# Nanobody substitutions against an Arc family DNA-binding protein

Target, an Arc family DNA-binding protein from Stenotrophomonas: MTADAPHFKIRLPRTLKAKLDQASRLSGLSITAEIVYRLEDSFASIETKMLEHRFDELDTVNREIDDLQAFIDKGDADKQAIENARTQLQSLQRWHELLIDQVSHLTMEVSKQQEQSPPKRASRK

Starting nanobody, numbered sequentially along the chain: QVQLQESGGGLVQAGGSLRLSCAASGSISGFILATWYRQAPGKQREWVATMDFRGKTYYASSVEGRFTLSRDNAKNTVYLQMNSLKPEDTAVYYCNLWDGLLQYWGQGTQVTVSS

Predicted complex (target, then binder):
């Protein structure tokens, strides 16, 4: 498999290498995977970049929802703090629904960008 | 050039389960997004689920909680586990891999859910 993958060497500025090292630690991906991802992302269409941004927003919102739910479920904060958290949770859940709608729209737009779609199945006459 | 082949479709009763497979002819560890779409007769193709390069998964509201994406890098395969199937899940399911520049599509696999 990898015998067909091209190799090349480049020298990176020290600060850029440090950024890649940090990104690798935070993501848990190899340095190579981080580089490949960022290079491929730089070629992405505007629609594809918007889609990737929406996925990052979804990940953030999902984490915030989980944190608020855990805070509410623990239940040892005062009553006003719990009520504030419930209101914030409701707002995040509405935002999550909007993000899902945007992702649905953007994925359809991305799917139309290249004529590599599978052939339509022919029906008999 | 990567080739994709979907499999695992078929006829199943409502409430049943199927696992779709998308087998790639090359490594899938370098793809940015792996996406399942579906298209019912007479309808537009719709997004079902996406896995990003980190392995995070995202689902359309209509399938959230019922469908699960996974991958096996050793087998170069992406899976869609479909549980609690409903008649409205009836469609041709297409696998798409995006590498940052090009999209690669499979031929599709038919899923039919009878009531």
């Amino acid at each position: 498999m990898t015998a067909d993958a091209p190799h090349f060497k480049i020298r990176l500025p020290r600060t850029l290498k440090a950024k890649l090292d940090q990104a690798s630690r935070l993501s848990g991906l190899s340095i190579t995977a981080e580089i490949v991802y960022r290079l491929e992302d730089s070629f992405a269409s505007i629609e594809t970049k918007m889609l990737e941004h929406r996925f990052d927003e979804l990940d953030t919102v999902n984490r915030e929802i989980d944190d608020l739910q855990a805070f509410i479920d623990k239940g040892d904060a005062d009553k006003q703090a719990i009520e504030n958290a419930r209101t914030q949770l409701q707002s995040l859940q509405r935002w999550h629904e909007l993000l899902i709608d945007q992702v649905s729209h953007l994925t359809m737009e991305v799917s139309k960008q290249q004529e590599q779609s599978p052939p339509k199945r022919a029906s008999r006459k | 050039q990567v080739q994709l082949q979907e499999s695992g479709g078929g006829l199943v009763q409502a409430g049943g389960s199927l696992r779709l497979s998308c087998a790639a002819s090359g490594s899938i560890s370098g793809f940015i997004l792996a996406t399942w779409y579906r298209q019912a007769p007479g309808k537009q193709r719709e997004w079902v689920a996406t896995m990003d390069f980190r392995g995070k998964t995202y689902y359309a509201s209509s399938v959230e909680g019922r469908f699960t994406l996974s991958r096996d890098n050793a087998k170069n395969t992406v899976y869609l586990q479909m549980n609690s199937l409903k008649p409205e899940d009836t469609a041709v399911y297409y696998c798409n891999l995006w590498d940052g520049l090009l999209q690669y599509w499979g031929q599709g696999t038919q899923v039919t859910v009878s009531s």

All structures and substitution effects described here were computed rather than measured.

## CDR3 and the adjoining loops

The first design carried Q103G in the binder's CDR3, where the glutamine had packed against target Val110 and hydrogen-bonded to its backbone and to Gln114. Predicted binding was stronger, and this design became the baseline. Gly103 only grazed Gln114, but binder Asn96 gained a hydrogen bond to that residue, while binder Trp98 left target Glu52 for Thr48 and Val110. Removing the side chain may have let these neighbours settle against the target.

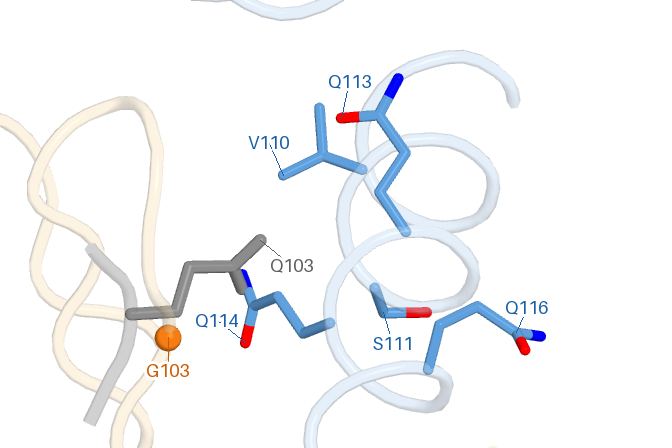
Q103G near target Val110 and Gln114, with the old side chain gray, the new one orange and target residues blue. Here and below, any dashes link polar atoms that lie close in one sampled model; the text counts only contacts that most of the models share.

G100R replaced a CDR3 glycine that lay lightly against target Phe43, Ala44 and Ser45. The design ranked far worse and could not be placed reliably on the target. Arginine may have been too bulky there, or the loop may have needed glycine's flexibility.

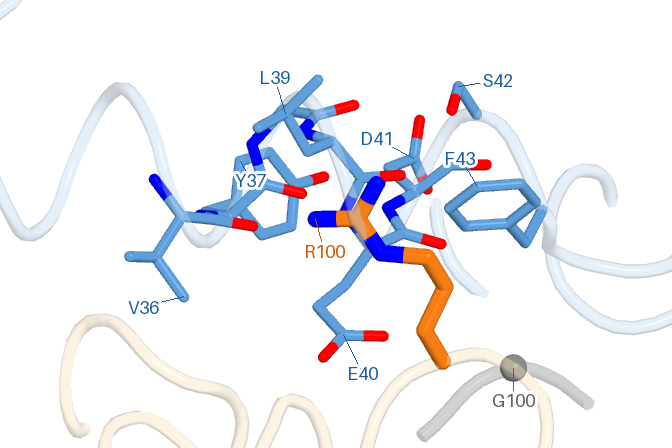
G100R laid onto the earlier design's pose, beside the target stretch from Val36 to Phe43.

L33M/Y58Q changed two binder residues that rested on target Phe55, in CDR1 and CDR2 respectively. Tyr58 also contacted target Leu58 and hydrogen-bonded to Asp59. The pair was predicted to be severely damaging, and no dependable pose emerged. Losing the aromatic ring beside Phe55 was a plausible cause, although the methionine could have contributed.

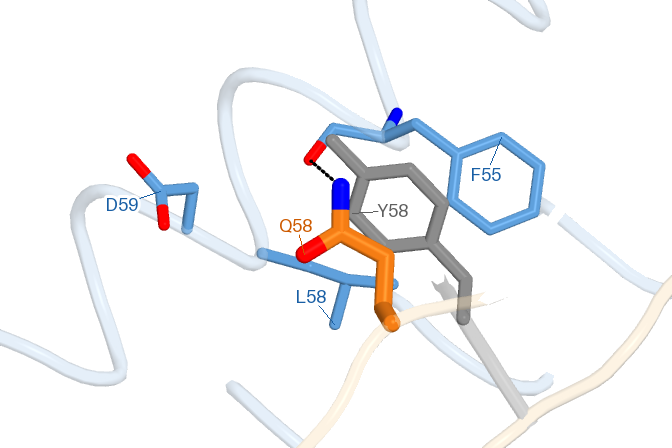
Y58Q beside target Phe55, Leu58 and Asp59.

L101T altered a CDR3 leucine that just reached target Phe43. It was predicted to be tolerated, with about the same ranking, and was not kept. The threonine packed against Phe43, suggesting that this position did not need a large hydrophobic side chain.

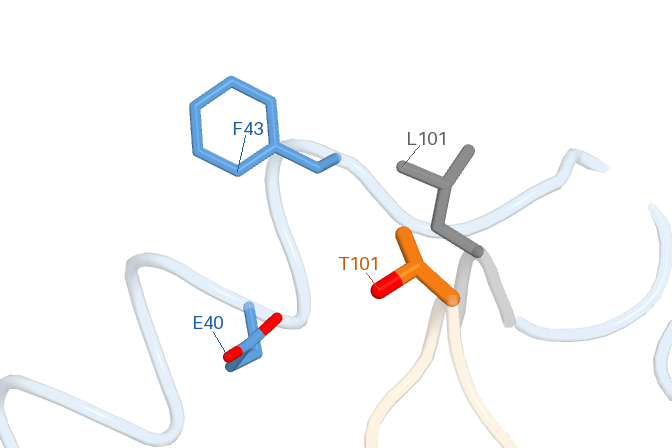
L101T near target Glu40 and Phe43.

In N96L/W98N, both substitutions fell in CDR3. Asn96 had hydrogen-bonded to target Gln114, and Trp98 had contacted Thr48, Val110 and Gln114. The modelled interaction became much weaker, leaving the pose uncertain. Leucine has no side-chain hydrogen-bonding group and asparagine lacks tryptophan's broad surface, so either loss could have been responsible.

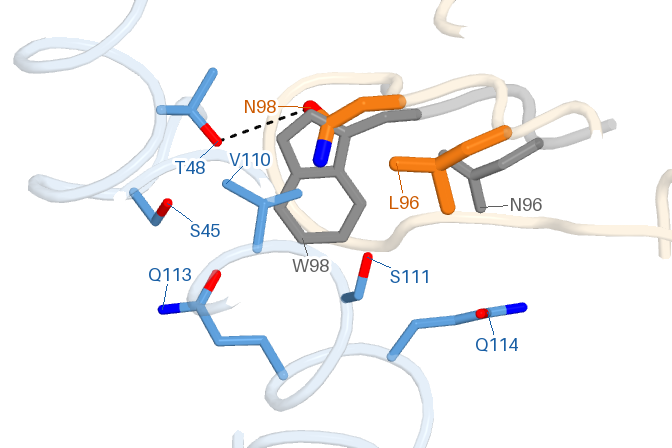
N96L/W98N among target Thr48, Val110 and Gln114.

W98H/G103S put a smaller ring in place of that same tryptophan and added a side chain where glycine had skirted target Gln114. The design ranked far below the baseline. The binder shifted, His98 kept its packing only against Val110, Ser103 made little contact, and Asn96 lost its bond to Gln114. A more polar ring or a less flexible loop may have disturbed this patch.

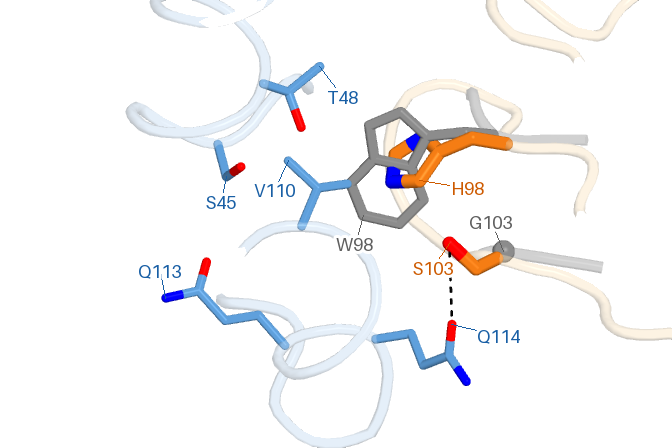
W98H/G103S near target Thr48, Val110 and Gln114.

## CDR2 and its neighbours

D52T/W98F combined a change at a CDR2 aspartate, which had no stable target contact, with another replacement of the tryptophan lying against target Thr48, Val110 and Gln114. Predicted binding was much stronger, and both substitutions were carried forward. In a shifted pose, Thr52 packed against target Phe55, and Phe98 retained the tryptophan's packing without its hydrogen bond to Thr48. Binder Arg54 switched its salt bridge from target Asp56 to Glu34. Removing a negative charge near an acidic helix may have helped, as may a compact nonpolar ring at 98, but the effects were not separated.

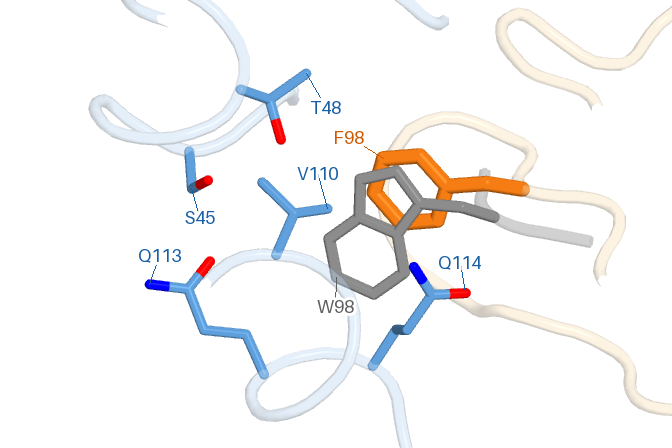
W98F beside target Thr48, Val110 and Gln114.

S27G/T35V/F53L/Y59D spanned CDR1 and CDR2. Binder Phe53 had packed against target Leu29 and Tyr37, Thr35 and Tyr59 had brushed Thr107 and Ile100 respectively, and Ser27 had no lasting contact. The combination was expected to hurt greatly. The pose moved and Leu53 kept only Tyr37, while binder Arg54 lost its salt bridge to Glu34 and binder Tyr58 its hydrogen bond to Asp59. The smaller side chain at 53 was one possible cause among several.

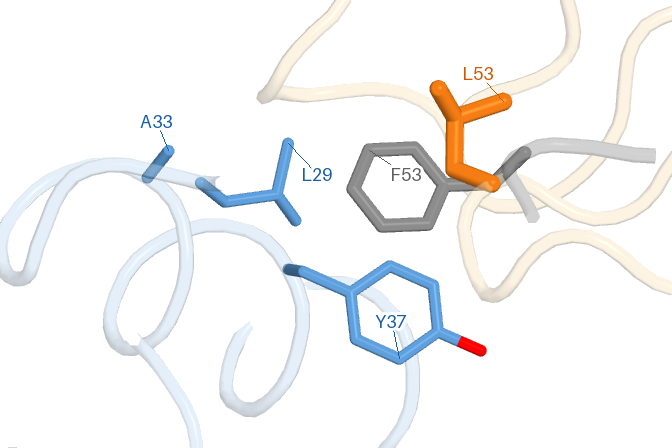
F53L near target Leu29, Ala33 and Tyr37.

F53I/G103Q removed the same ring from target Leu29 and Tyr37 and restored glutamine where glycine had grazed Gln114. This design ranked worse. Gln103 regained its hydrogen bond to the backbone of target Val110, but the binder moved and Ile53 made no steady contact. Binder Ile32 also left Tyr37, and Arg54 left Glu34. Both substitutions may have been costly, since glycine had already outranked glutamine at 103.

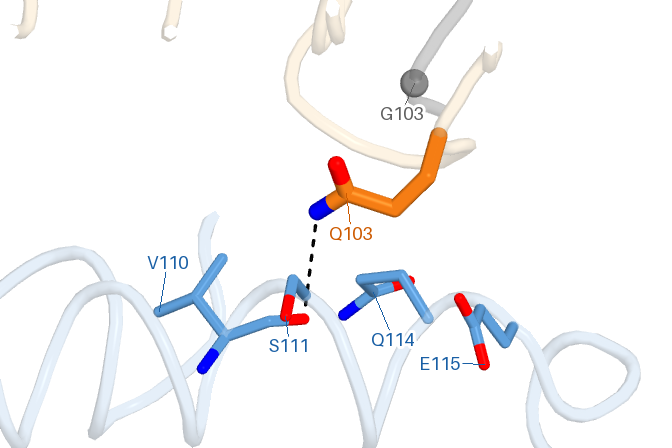
G103Q beside target Val110, Ser111, Gln114 and Glu115.

T52V/F53Y/N96T/G100L altered binder residues facing, in order, target Phe55, the Leu29 and Tyr37 pair, Gln114, and the stretch from Glu40 to Ser45. Predicted binding was far weaker, with no trustworthy placement. No single substitution could be blamed, although the result resembled the earlier replacement of Gly100 with a large residue.

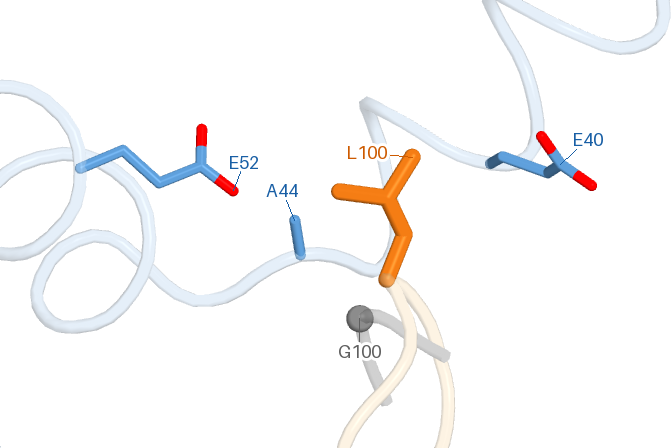
G100L near target Glu40, Ala44 and Glu52.

R54P/Y58H changed two CDR2 residues. Arg54 had paired with target Glu34 while lying near the like-charged Arg38, and Tyr58 had covered Phe55, Leu58 and Asp59. The modelled interaction weakened sharply. Pro54 could not form the salt bridge, and His58 kept Phe55 and the hydrogen bond to Asp59 but lost Leu58. Proline may also have constrained the loop unfavorably.

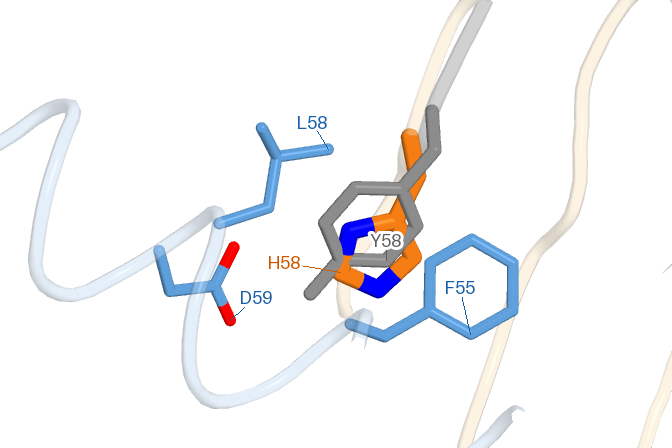
Y58H against target Phe55, Leu58 and Asp59.

## The CDR3 edge and peripheral positions

N96S shortened the binder side chain that hydrogen-bonded to target Gln114. The substitution was expected to hurt. Serine made only marginal contact with Gln114, and binder framework Tyr37 lost its hydrogen bond to the backbone of target Thr107. Because this change was made alone, it suggested that polarity was insufficient without asparagine's reach and amide group.

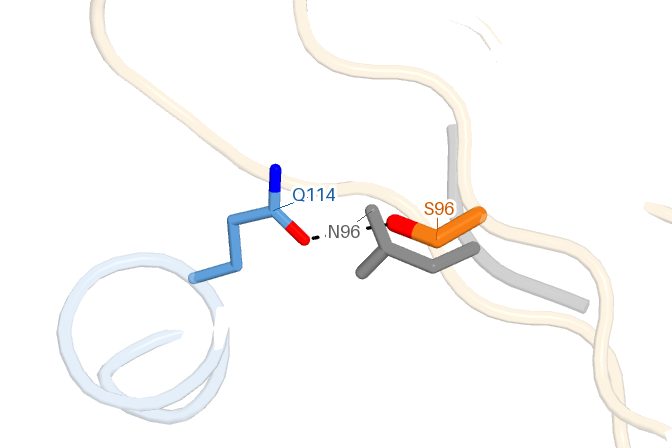
N96S beside target Gln114.

A34I/Y59P/D99N/L101T touched all three CDRs. Binder Ala34 and Leu101 had no steady contacts, Tyr59 had brushed target Ile100, and Asp99 had sat near the like-charged target Glu40. The set was predicted to be advantageous and became the baseline. Asn99 removed the charge opposition, Thr101 hydrogen-bonded to Glu40, and binder Ile32 gained packing against Glu40 and Asp41. Ile34 and Pro59 made little or no contact. A better match to this acidic patch was a likely explanation, but no substitution was isolated here, and L101T alone had been neutral on an earlier baseline.

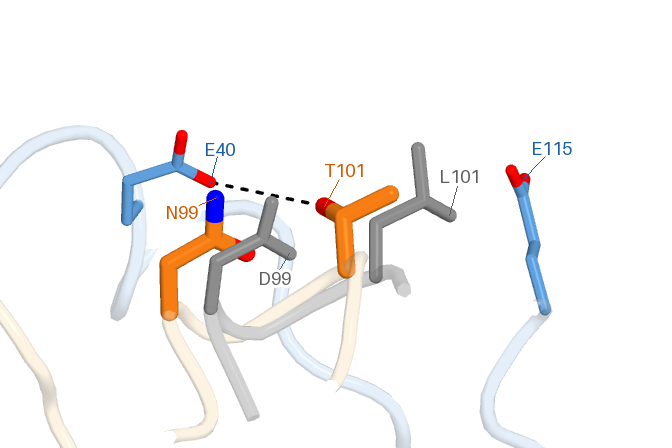
D99N/L101T with target Glu40 and Glu115.

P59V replaced the new proline, which only skimmed target Ile100. Predicted binding was essentially unchanged, and proline was retained. Valine made similarly light contact, although binder Lys56 lost its salt bridge to target Asp59. Position 59 appeared too peripheral for this exchange to matter.

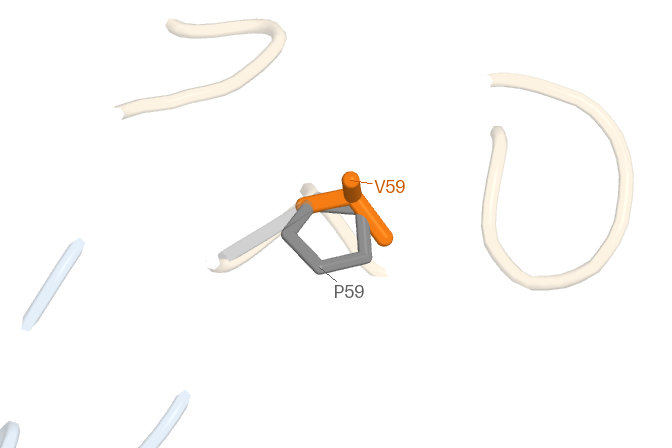
P59V, with no target residue close enough to be drawn.

## The target's Tyr37 patch and C-terminal tail

F53L/Y104H changed the binder ring now resting on target Leu29, Glu34 and Tyr37, together with a CDR3 tyrosine at the fringe of target Gln116. The design ranked below the baseline. Neither new residue held a steady contact, binder Ile32 lost Glu40 and Asp41, and the salt bridge from binder Arg54 to Glu34 disappeared. That bridge had also been lost in the other designs with leucine or isoleucine at 53, suggesting that phenylalanine helped position CDR2.

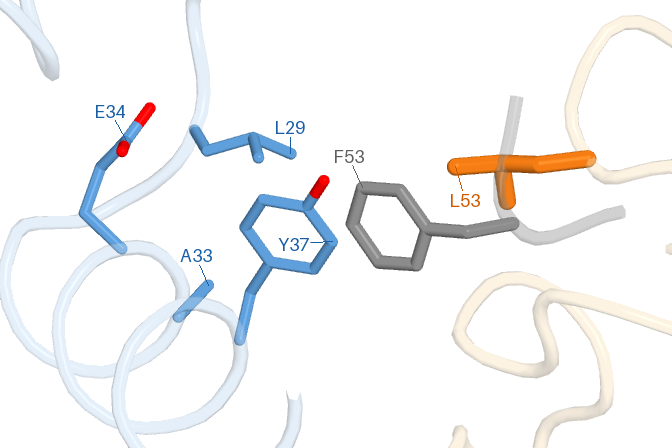
F53L near target Leu29, Ala33, Glu34 and Tyr37.

L102F enlarged a CDR3 residue that packed against target Glu115. The ranking barely moved, and leucine stayed. The ring extended along the target's tail from Glu115 to Pro118, but binder Trp105 lost its contacts with Gln116, and Thr101 its hydrogen bond to Glu40. The gains and losses may have cancelled.

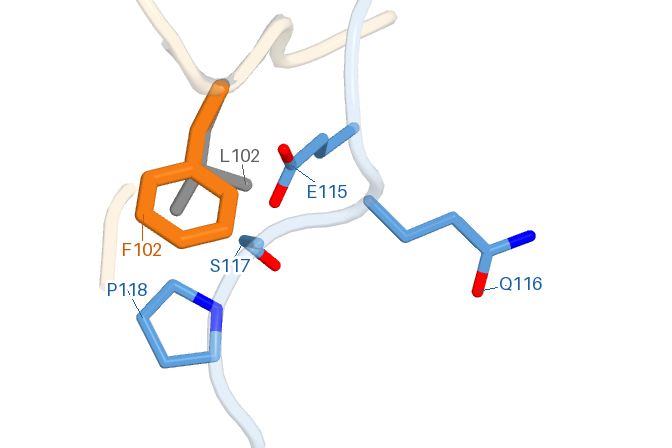
L102F along target Glu115, Gln116, Ser117 and Pro118.

F53Y/Y58K/F98L/G100L replaced the binder rings facing target Tyr37, Phe55 and Val110 respectively, along with the glycine near Ala44. The combination was predicted to be highly damaging and yielded no credible pose. Several packing sites changed at once, so the cause could not be assigned.

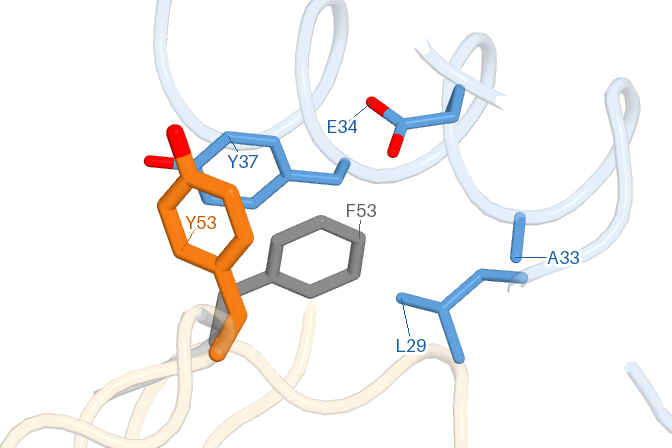
F53Y laid onto the earlier design's pose, near target Leu29, Ala33, Glu34 and Tyr37.

## What the predictions favor

The best design carried A34I/D52T/Y59P/W98F/D99N/L101T/Q103G. It ranked far better than the starting nanobody, and its interface was predicted with confidence.

Its sequence: QVQLQESGGGLVQAGGSLRLSCAASGSISGFILITWYRQAPGKQREWVATMTFRGKTYPASSVEGRFTLSRDNAKNTVYLQMNSLKPEDTAVYYCNLFNGTLGYWGQGTQVTVSS

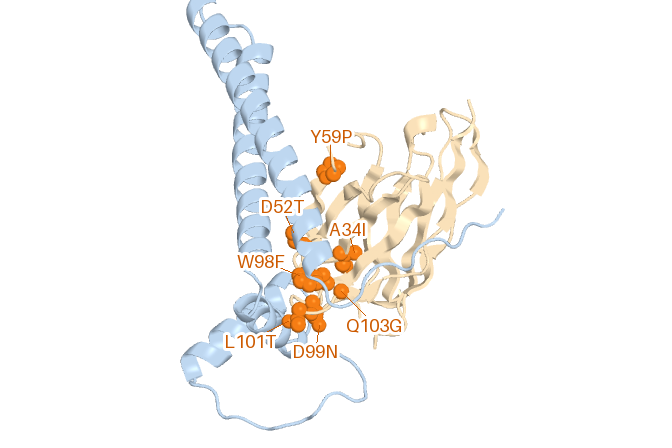
The final complex, with the target pale blue, the binder pale orange and side chains that differ from the start as orange spheres.

The predictions favored aromatic binder residues at three sites: Phe53 against target Leu29 and Tyr37, Tyr58 against Phe55 and Leu58, and Phe98 against Val110 and Gln114. Binder Thr50 and Thr52 added small, uncharged side chains beside Phe55. Framework Tyr37, Arg45, Trp47 and Trp105 covered the target from Ile100 into its tail, although none was varied.

Among polar contacts, the clearest preference was for binder Asn96 reaching target Gln114. The target's acidic residues were met by positive or neutral polar partners: Arg54 at Glu34, Lys56 and Tyr58 at Asp59, and Asn99 and Thr101 near Glu40. Both favorable multiple substitutions removed a binder aspartate, at 52 or 99.

Single substitutions favored glycine over arginine at binder position 100 and over glutamine at 103, whereas 59, 101 and 102 tolerated the alternatives tried singly. The predictions argued against bulk at 100, a shorter side chain at 96 and, on evidence from combined substitutions only, loss of Phe53, Arg54 or Tyr58 or a polar residue at 98.